Target, an ArsR-family helix-turn-helix transcriptional regulator from Geotalea: MTVEEQALLIRILGHPVRLRIVTELGDRCVCVKEMWQHLCLPQAVVSQHLKVLKESGIVTARREGTRVCYSLQAELMAELVTVLSPRKVPAPCASDPSGRQ

Starting antibody Fv: VH: EVQLQESGPSLVKPSQTLSLTCSVTGDYDDEDDWSWIRKFPGNKLEYMGYIQADGNGGYHPSLKSRISITRDTSKNQHYLQLSSVTTEDTATYYCANSSTHYWGEGTLVTVSA VL: DIVLTQSPATLSVTPGDSVSLSCRASQSIDTFLHWYQQKSHESPRLLIKYIVLRNSGIPSRFSGSGSGTDFTLSINSVETEDFGMYFCQQGDSSHYTFGGGTKLEIK

This is the structural model for those sequences.
């Protein structure tokens, strides 16, 4: 992914309802009825945000009998986590960290 | 690959109900969302509505009182019903799959006496 | 209703030129801006979703940018197969709207 795509996906995740959906999913597959009940939100609201998450590639859907269940796209999420992970502090440009001298 | 094909009458009289079928073949994800879009004379596009795999959907507010989008998963078909049509409903109608972004070939429907 | 204004209405270019197509929204539409192409006698196809996300199978010469109310579709080195109509679309809800289109034609 380009930096622009990463930033856009992070922005999509930056909505409170979508972030709660992602947290609810975790590493599981969660059926939509269970999700909207746990979130205490109307089914239509949850479904609308799931559509955005699915279209952007953040979640995938599958049918289990008469129910539809969702899970995070693991490879995409791993890449975003890597982007957001702390990095080593660059070496100082001007002085030794012990800088007493 | 997903193949989408619209079918239904090409001529409908005013005040009747327009009924179109979208038939889906190929290697599709049956959890996808399905949409209906129409293109008016003069290249104006209108998104009519959609239905999700969980049965939830939404309709364009101007159509809400006379539109119905339904599905039959056992037949791999999706349906558009538009009641009380007028000559202003003359358009090319497309079905589309939202997540894999396949569109049907479109079918021209003319509403005239 | 959210109005999408596309400009120019017609853009005449020679193959090999790089071009930018504008879409302006009457109010902020967040990230919910998509671009479609429709060639003569063909169905529309989705090029770019959510401002910048290139759809599967779309050549890398197509790119999107913008934010808030001002959005751009860029085509780097136009090919003969790119001539046709281009539409932007907004939608974070069931009330989606399209722009009026830009016709990309050979000079």
């Amino acid at each position: 992914m380009t930096v622009e795509e990463q930033a856009l996906l992070i922005r999509i995740l930056g909505h409170p309802v979508r972030l709660r959906i992602v947290t609810e999913l975790g590493d599981r597959c969660v059926c939509v009825k269970e999700m909207w009940q746990h979130l205490c939100l109307p089914q239509a609201v949850v479904s609308q945000h799931l559509k955005v998450l699915k279209e952007s590639g953040i979640v995938t859907a599958r049918r289990e009998g008469t129910r539809v269940c969702y899970s995070l796209q693991a490879e995409l999420m791993a890449e975003l986590v890597t982007v957001l992970s702390p990095r080593k502090v660059p070496a100082p440009c001007a002085s030794d960290p012990s800088g007493r001298q | 690959e997903v193949q989408l094909q619209e079918s239904g009458p090409s001529l409908v009289k005013p005040s009747q109900t327009l009924s179109l079928t979208c038939s889906v073949t190929g290697d599709y994800d049956d959890e996808d969302d399905w949409s209906w879009i129409r293109k008016f004379p003069g290249n104006k596009l209108e998104y009519m509505g959609y239905i999700q795999a969980d049965g939830n959907g939404g309709y364009h507010p101007s159509l809400k009182s006379r539109i119905s989008i339904t599905r039959d998963t056992s037949k791999n078909q999706h349906y558009l019903q538009l009641s009380s049509v007028t000559t202003e409903d003359t358009a090319t109608y497309y079905c589309a799959n939202s997540s894999t972004h396949y569109w049907g070939e479109g079918t021209l429907v003319t509403v005239s006496a | 209703d959210i109005v999408l204004t596309q400009s120019p209405a017609t853009l005449s270019v020679t193959p090999g030129d790089s071009v930018s197509l504008s879409c302006r929204a009457s109010q902020s539409i967040d990230t919910f801006l998509h671009w479609y192409q429709q060639k003569s006698h063909e169905s529309p196809r989705l090029l770019i979703k959510y401002i910048v996300l290139r759809n599967s199978g779309i050549p890398s010469r197509f790119s999107g940018s913008g934010s808030g109310t001002d959005f751009t579709l860029s085509i780097n080195s136009v090919e003969t197969e790119d001539f046709g109509m281009y539409f932007c679309q907004q939608g974070d809800s069931s009330h989606y709207t399209f722009g009026g289109g830009t016709k990309l034609e050979i000079k």

The site had a largely helical part, where hydrophobic L8, I12 and V52 lay among charged E5, R11 and E55, and a basic part running from K51 and K54 to the strand residues A61, R62, R63, V68 and Y70. Initially, HC D32 and HC D33 formed salt bridges with K54 and K51, LC D30 paired with R11, and CDR-L2 covered the hydrophobic patch.

Binder residues carry HC (heavy chain) or LC (light chain), and unprefixed residues belong to the target. Numbering is sequential along each chain. All structures and binding effects here were computed, not measured. Each candidate was made from and compared with the reference, the best design up to that point.

## Candidate 1

Introduced together, HC E31->D, HC D54->S, LC F32->Y and LC S94->L were a predicted setback for binding. The shorter HC D31 settled against V32, while HC S54 lost the aspartate's faint contact with Q43. LC Y32 met V52 as phenylalanine had, and LC L94 found no partner. These small shifts did not explain the decline.

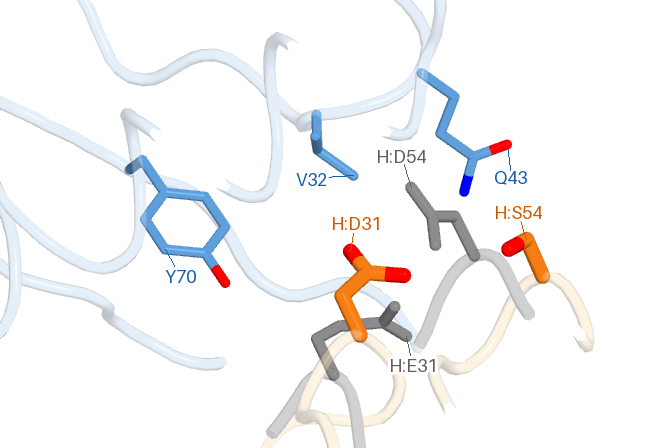
HC E31->D and HC D54->S near V32, Q43 and Y70, with old side chains gray, new ones orange and target residues blue. Dashes in these pictures mark polar contacts in a single prediction; only those that persist from model to model count as bonds in the text.

## Candidate 2

The predicted effect of HC D29->N on binding was neutral. Acid and amide alike only grazed A61, though nearby HC E31 gained contact with V68. The charge at this CDR-H1 position seemed to matter little, and the starting design remained the reference.

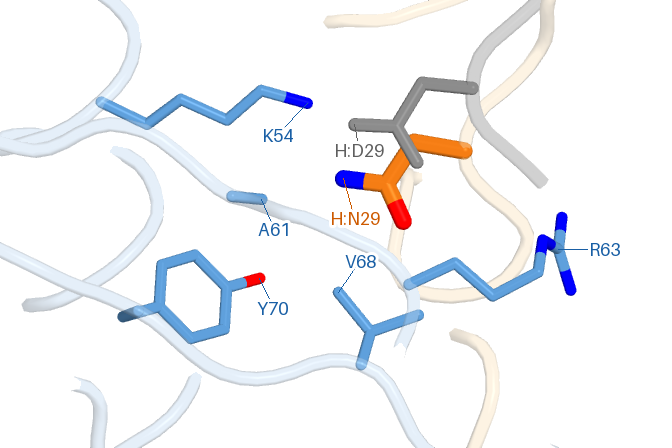
HC D29->N with target A61, R63, V68 and Y70.

## Candidate 3

For HC A53->W, HC D54->I, LC D30->Y and LC T31->Q, the prediction was, in short, much worse. In CDR-H2, HC I54 reached Q43, but HC W53 added bulk without contact. In CDR-L1, LC Y30 gave up the salt bridge to R11, and LC Q31 exchanged R11 for I12, which LC Y50 no longer touched. No single mutation could be blamed.

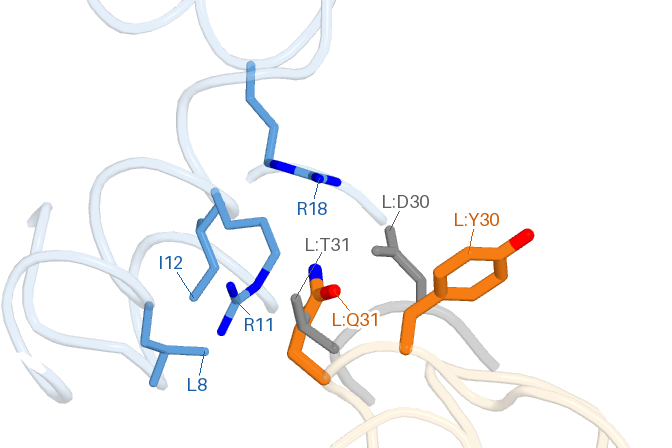
LC T31->Q and LC D30->Y beside target L8, R11, I12 and R18.

## Candidate 4

The binder was changed by HC D29->N, HC D30->P, HC H101->E and LC T31->Y, and predicted binding was enhanced. LC Y31 kept threonine's contacts with L8 and R11, extended to I12 and hydrogen-bonded to R18. A ring tipped with a hydroxyl plausibly suited this greasy patch with its basic rim.

HC N29 and the previously idle HC position 30 now both met V68, and HC N29 hydrogen-bonded to Y70. HC E101 made no lasting contact, and LC F32 left V52. The credit could not be divided, and all four mutations entered the new reference.

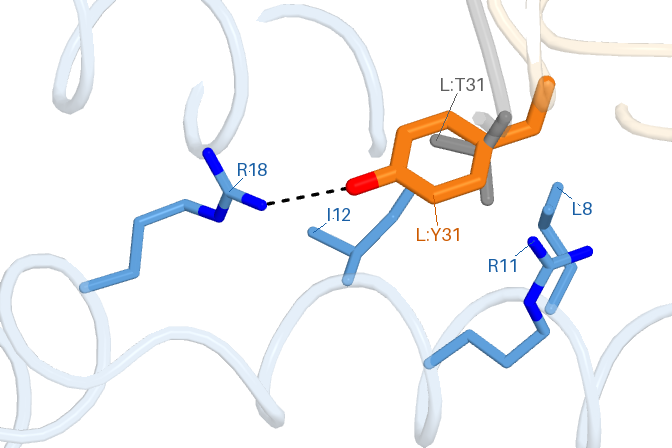
LC T31->Y among target L8, R11, I12 and R18.

## Candidate 5

With HC Y28->K and LC Y31->N, modelled binding was severely compromised. LC N31 retained L8 and hydrogen-bonded to R11 but lost I12 and R18, and the LC D30 salt bridge disappeared. HC K28 lost a slight contact with R63, whose charge may have repelled it. New contacts from HC N29 and HC E31 to the strand apparently did not compensate.

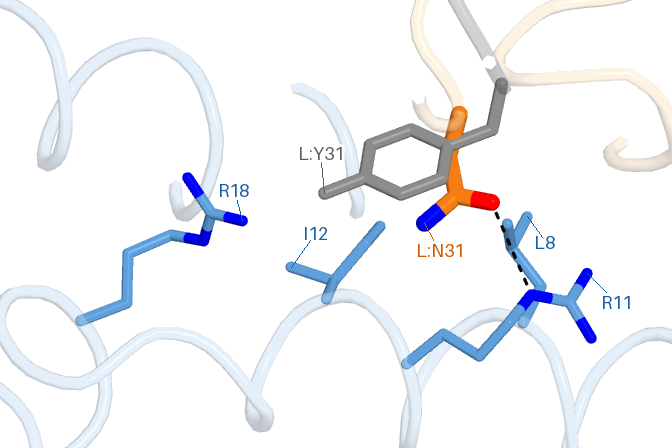
LC Y31->N with target L8, R11, I12 and R18.

## Candidate 6

HC E31->D, HC D32->Y, LC D30->Y and LC Y96->E together were a large predicted setback. HC D31 moved from V32 to A61 and made a backbone hydrogen bond with K54. However, HC Y32 lost an already weak contact with K54, LC Y30 could not replace the R11 salt bridge, and LC E96 merely brushed K51, to which tyrosine had hydrogen-bonded. Opposite charge alone did not secure a pairing.

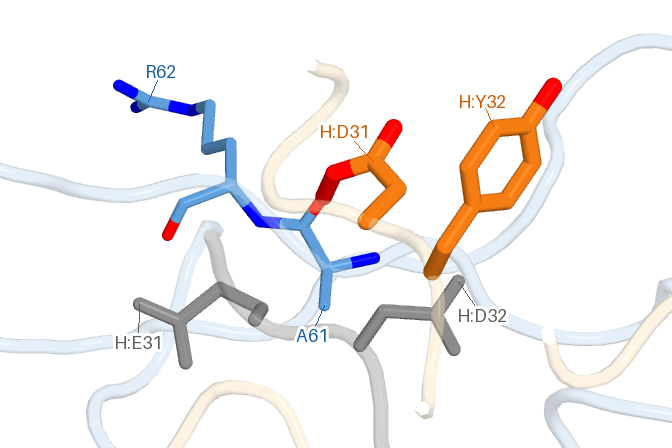
HC E31->D and HC D32->Y near target A61 and R62.

## Candidate 7

The computed effect of HC Y28->F was neutral, and it was not retained. Tyrosine had only skimmed R63, whereas phenylalanine made a backbone hydrogen bond with it. The hydroxyl therefore appeared dispensable.

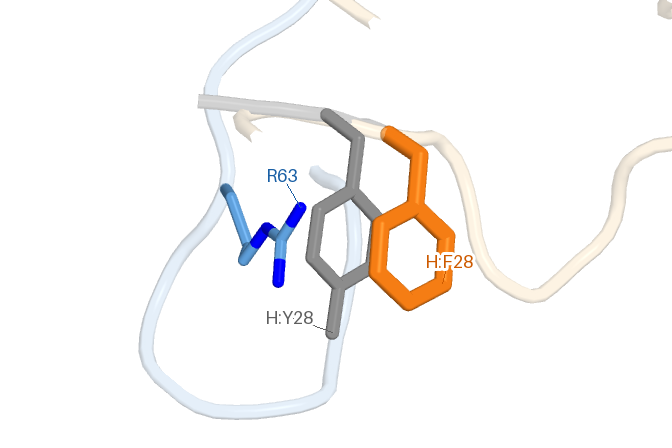
HC Y28->F beside target R63.

## Candidate 8

The verdict on HC Y28->D, HC N29->W, LC D30->V and LC K49->R was much worse predicted binding. HC D28 and HC W29 both lay clear of the target, forfeiting R63, V68 and Y70, and HC P30 left V68. LC V30 lost the R11 salt bridge. In the framework, LC R49 kept lysine's hydrogen bond to the E55 backbone but not its packing. Despite gains elsewhere, including a bridge from HC D33 to K54, the release of CDR-H1 from the strand may have been costly.

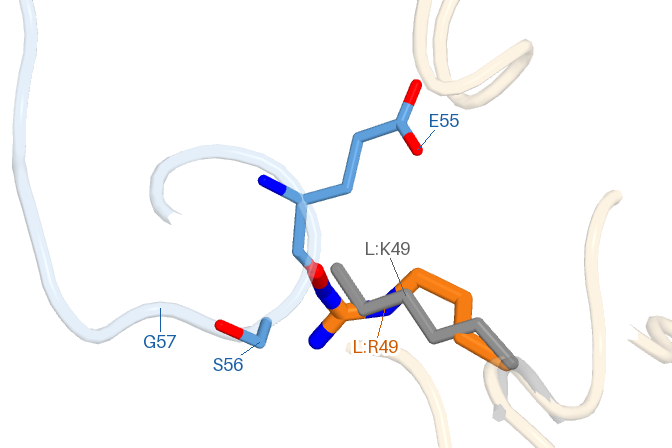
LC K49->R near target E55, S56 and G57.

## Candidate 9

After HC N29->W, LC V52->K, LC L53->R and LC Y96->E, predicted binding was heavily impaired. The binder could not be placed reliably, so its new contacts were unknown. LC V52 and LC L53 had both rested against E5 and L8. Positive charges might seem to suit E5, but they replaced the hydrophobic cover of L8. The mutations also removed the side chains that had bonded to Y70 and K51.

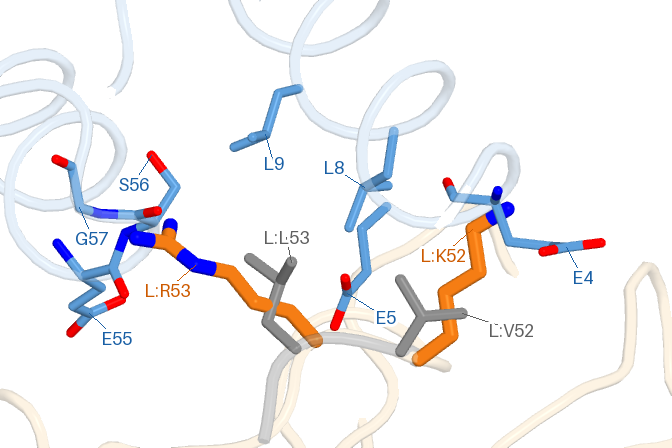
LC L53->R and LC V52->K laid onto the reference pose, near target E4, E5, L8 and S56.

## Candidate 10

With HC P30->R, LC Y31->F, LC Y50->V and LC R54->K, binding was expected to be badly compromised. Again no trustworthy pose emerged. The mutations removed the hydroxyls that had bonded to R18 and E55, the ring of LC Y50 over I12 and V52, and the proline against V68. Any of these could have mattered, while LC R54 had hardly reached E5.

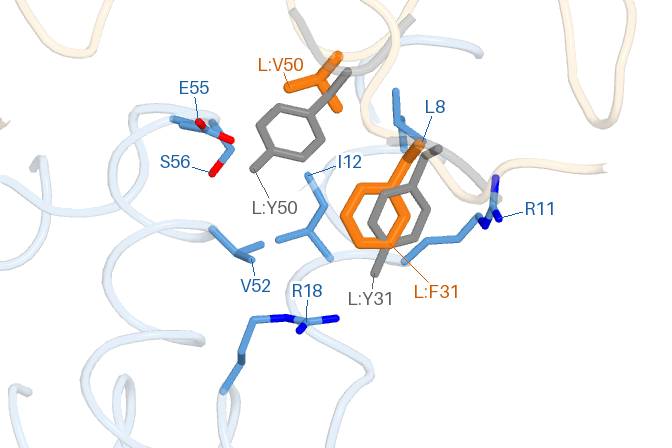
LC Y31->F and LC Y50->V with target I12, R18, V52 and E55.

## Candidate 11

Introduced together, HC D27->M, HC E31->R, HC S99->T and LC V52->I were a major predicted setback. HC M27 lost a marginal contact with R63, HC R31 shifted from V32 to V68, and HC T99 loosened from E55. LC I52 kept valine's partners. Removing two acids and adding arginine beside a basic surface was a plausible cause, though not an isolated one.

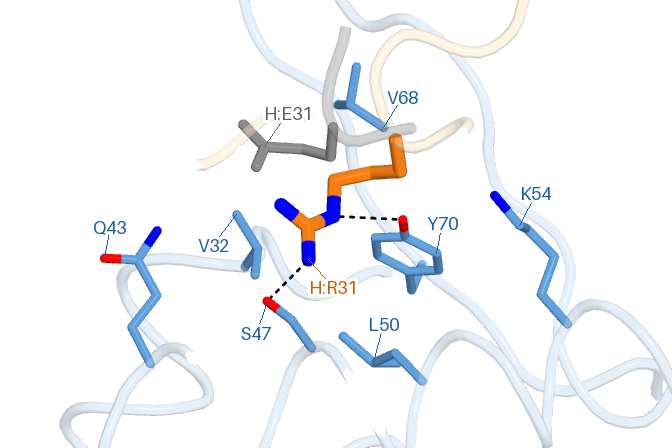
HC E31->R among target V32, K54, V68 and Y70.

## Candidate 12

The predicted effect of HC S98->G with LC L53->S was strongly negative. Leucine had fitted against E5, L8 and S56, whereas serine scarcely reached the first two. HC G98 lost a faint contact with K51. The pose shifted, drawing CDR-H1 toward T60 and A61, breaking the LC K49 bond to E55 and taking LC Y50 off V52. This suggested that LC L53 helped seat the light chain.

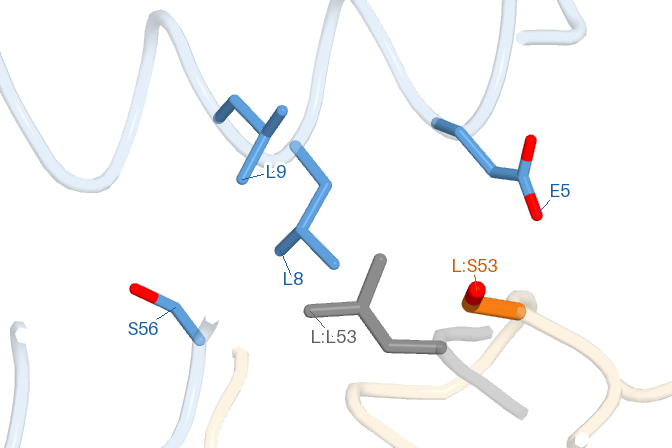
LC L53->S beside target E5, L8, L9 and S56.

## Candidate 13

In a word, the prediction for LC D30->L was neutral, and the reference stood. The salt bridge to R11 gave way to a glancing contact at no evident cost, perhaps because water competes well for exposed ion pairs. Loss of that bridge alone was thus unlikely to explain the earlier declines.

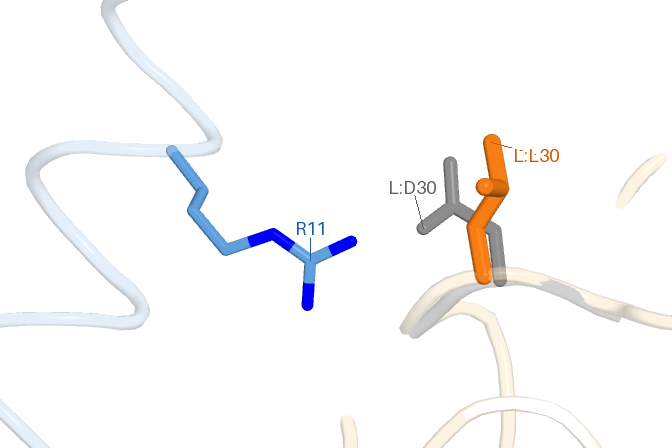
LC D30->L next to target R11.

## Candidate 14

The binder received HC N29->D, HC E31->D, HC S98->D and LC V52->L, with no net effect on predicted binding. In CDR-H3, HC D98 turned a slight contact with K51 into a salt bridge and a backbone hydrogen bond. Meanwhile HC D29 lost the bond to Y70, HC D31 loosened from V32 and HC P30 left V68. LC L52 kept valine's contacts. Gains and losses may have cancelled, and nothing was carried forward.

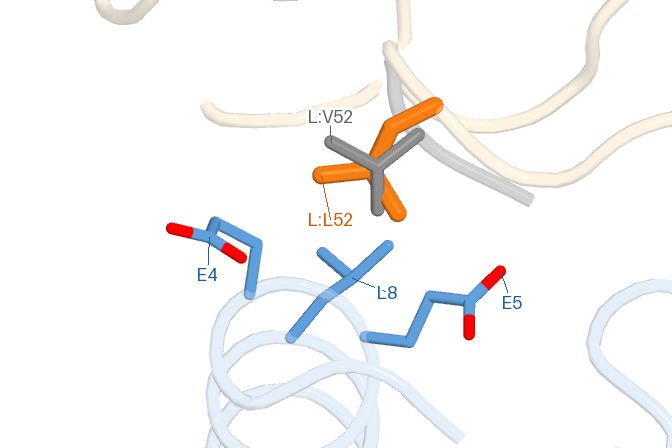
LC V52->L with target E4, E5 and L8.

## Candidate 15

With HC S99->K alone, modelled binding was compromised. Lysine lay against E55 as serine had, but formed no salt bridge, and LC Y50 gained contact with L8. The contacts left the decline unexplained, although repulsion from nearby K51 and K54 was possible.

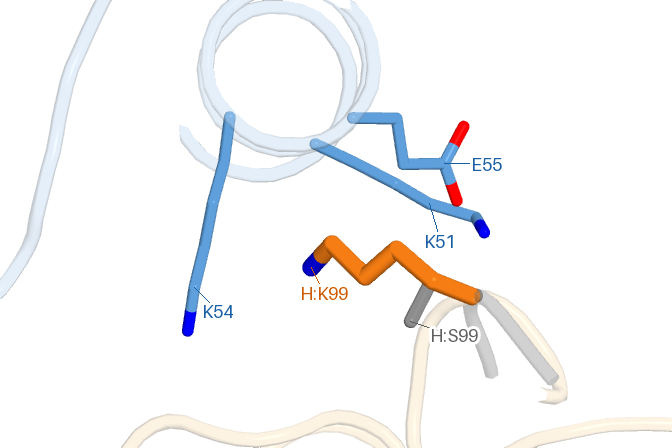
HC S99->K near target K51, K54 and E55.

## Candidate 16

Introduced together, HC D54->A and LC V52->L were a predicted improvement, and both entered the new reference. HC A54 gave up a marginal contact with Q43, while LC L52 met E4, E5 and L8 just as valine had. The contacts offered no clear reason. Leucine may have fitted more snugly, or shedding an unpaired charge may have helped, but neither mutation was tried alone.

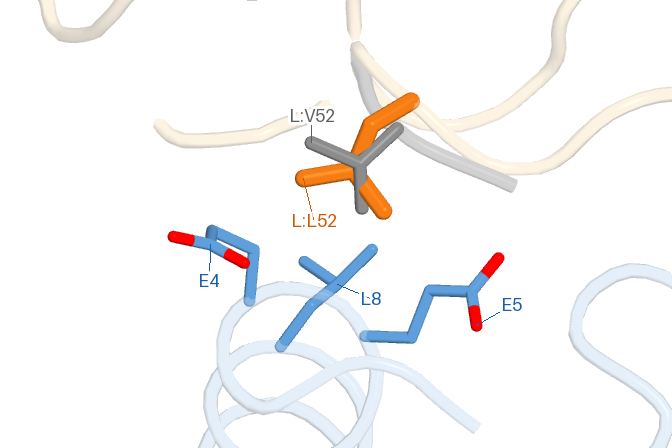
LC V52->L against target E4, E5 and L8.

## Candidate 17

The computed effect of HC P30->I with LC L53->E was strongly negative, and no dependable pose was found. Glutamate put a negative charge where leucine had touched acidic E5 and hydrophobic L8, a likely mismatch. Replacing the proline beside V68 could also have reshaped CDR-H1.

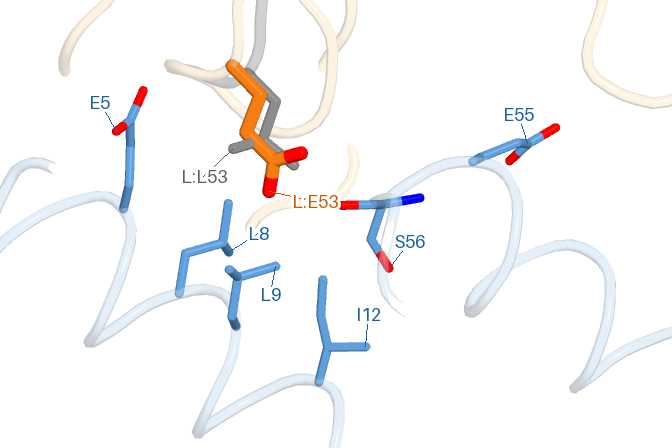
LC L53->E laid onto the reference pose, near target E5, L8, L9 and S56.

## Candidate 18

For HC N29->Y, the prediction in a word was better, and it became the reference. Asparagine had touched V68 and hydrogen-bonded to Y70. Tyrosine gave up that bond but spread across A61, R62, R63 and V68. HC E31 moved from V32 to S47, L50 and K51, while HC S98 left K51. The flat ring probably suited the strand surface, though size alone seemed insufficient, since tryptophan here had made no steady contact in candidate 8.

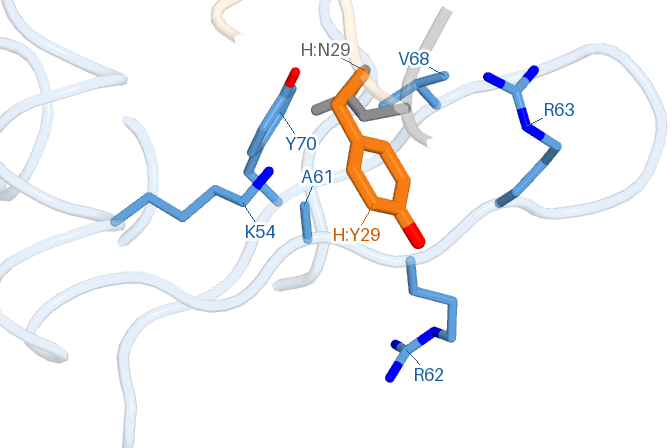
HC N29->Y with target A61, R62, R63, V68 and Y70.

## The resulting design

Candidate 18 was the best overall, with a confidently modelled interface and far better predicted binding than the start. It carried HC D29->Y, HC D30->P, HC D54->A, HC H101->E, LC T31->Y and LC V52->L.

Its sequence: VH: EVQLQESGPSLVKPSQTLSLTCSVTGDYYPEDDWSWIRKFPGNKLEYMGYIQAAGNGGYHPSLKSRISITRDTSKNQHYLQLSSVTTEDTATYYCANSSTEYWGEGTLVTVSA VL: DIVLTQSPATLSVTPGDSVSLSCRASQSIDYFLHWYQQKSHESPRLLIKYILLRNSGIPSRFSGSGSGTDFTLSINSVETEDFGMYFCQQGDSSHYTFGGGTKLEIK

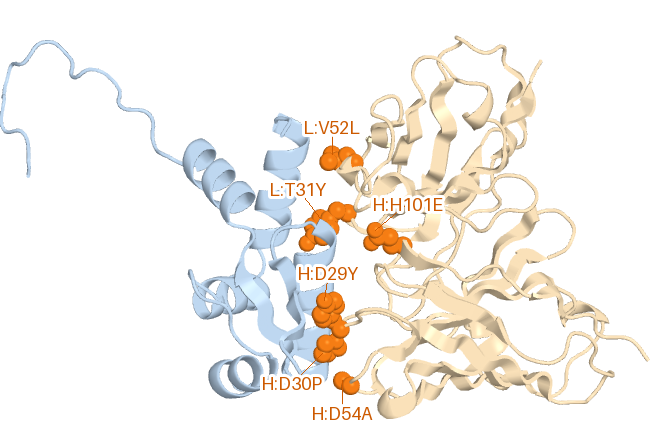
The final complex, with the target pale blue, the binder pale orange and side chains differing from the start as orange spheres.

On the helical patch, the predictions favored aromatic and aliphatic cover: LC Y31 across L8, R11 and I12 with its hydroxyl at R18, LC Y50 over V52 and bonded to E55, and leucines at LC positions 52 and 53 against E5 and L8. LC K49 and the small HC S99 also hydrogen-bonded to E55.

On the strand, they favored tyrosine at HC position 29, the clearest gain from a single mutation, flanked by an aromatic residue at HC position 28 and by HC P30 against V68. The target's lysines were met by acids and a hydroxyl, with HC E31 and HC D32 at K54, and HC D33 and LC Y96 at K51. The acid at LC position 30 appeared optional.

The predictions disfavored lysine at HC position 99. They also disfavored, though only in combination with other mutations, charged or small polar replacements for LC L53, loss of the tyrosines at LC positions 31, 50 and 96, and added positive charge in CDR-H1.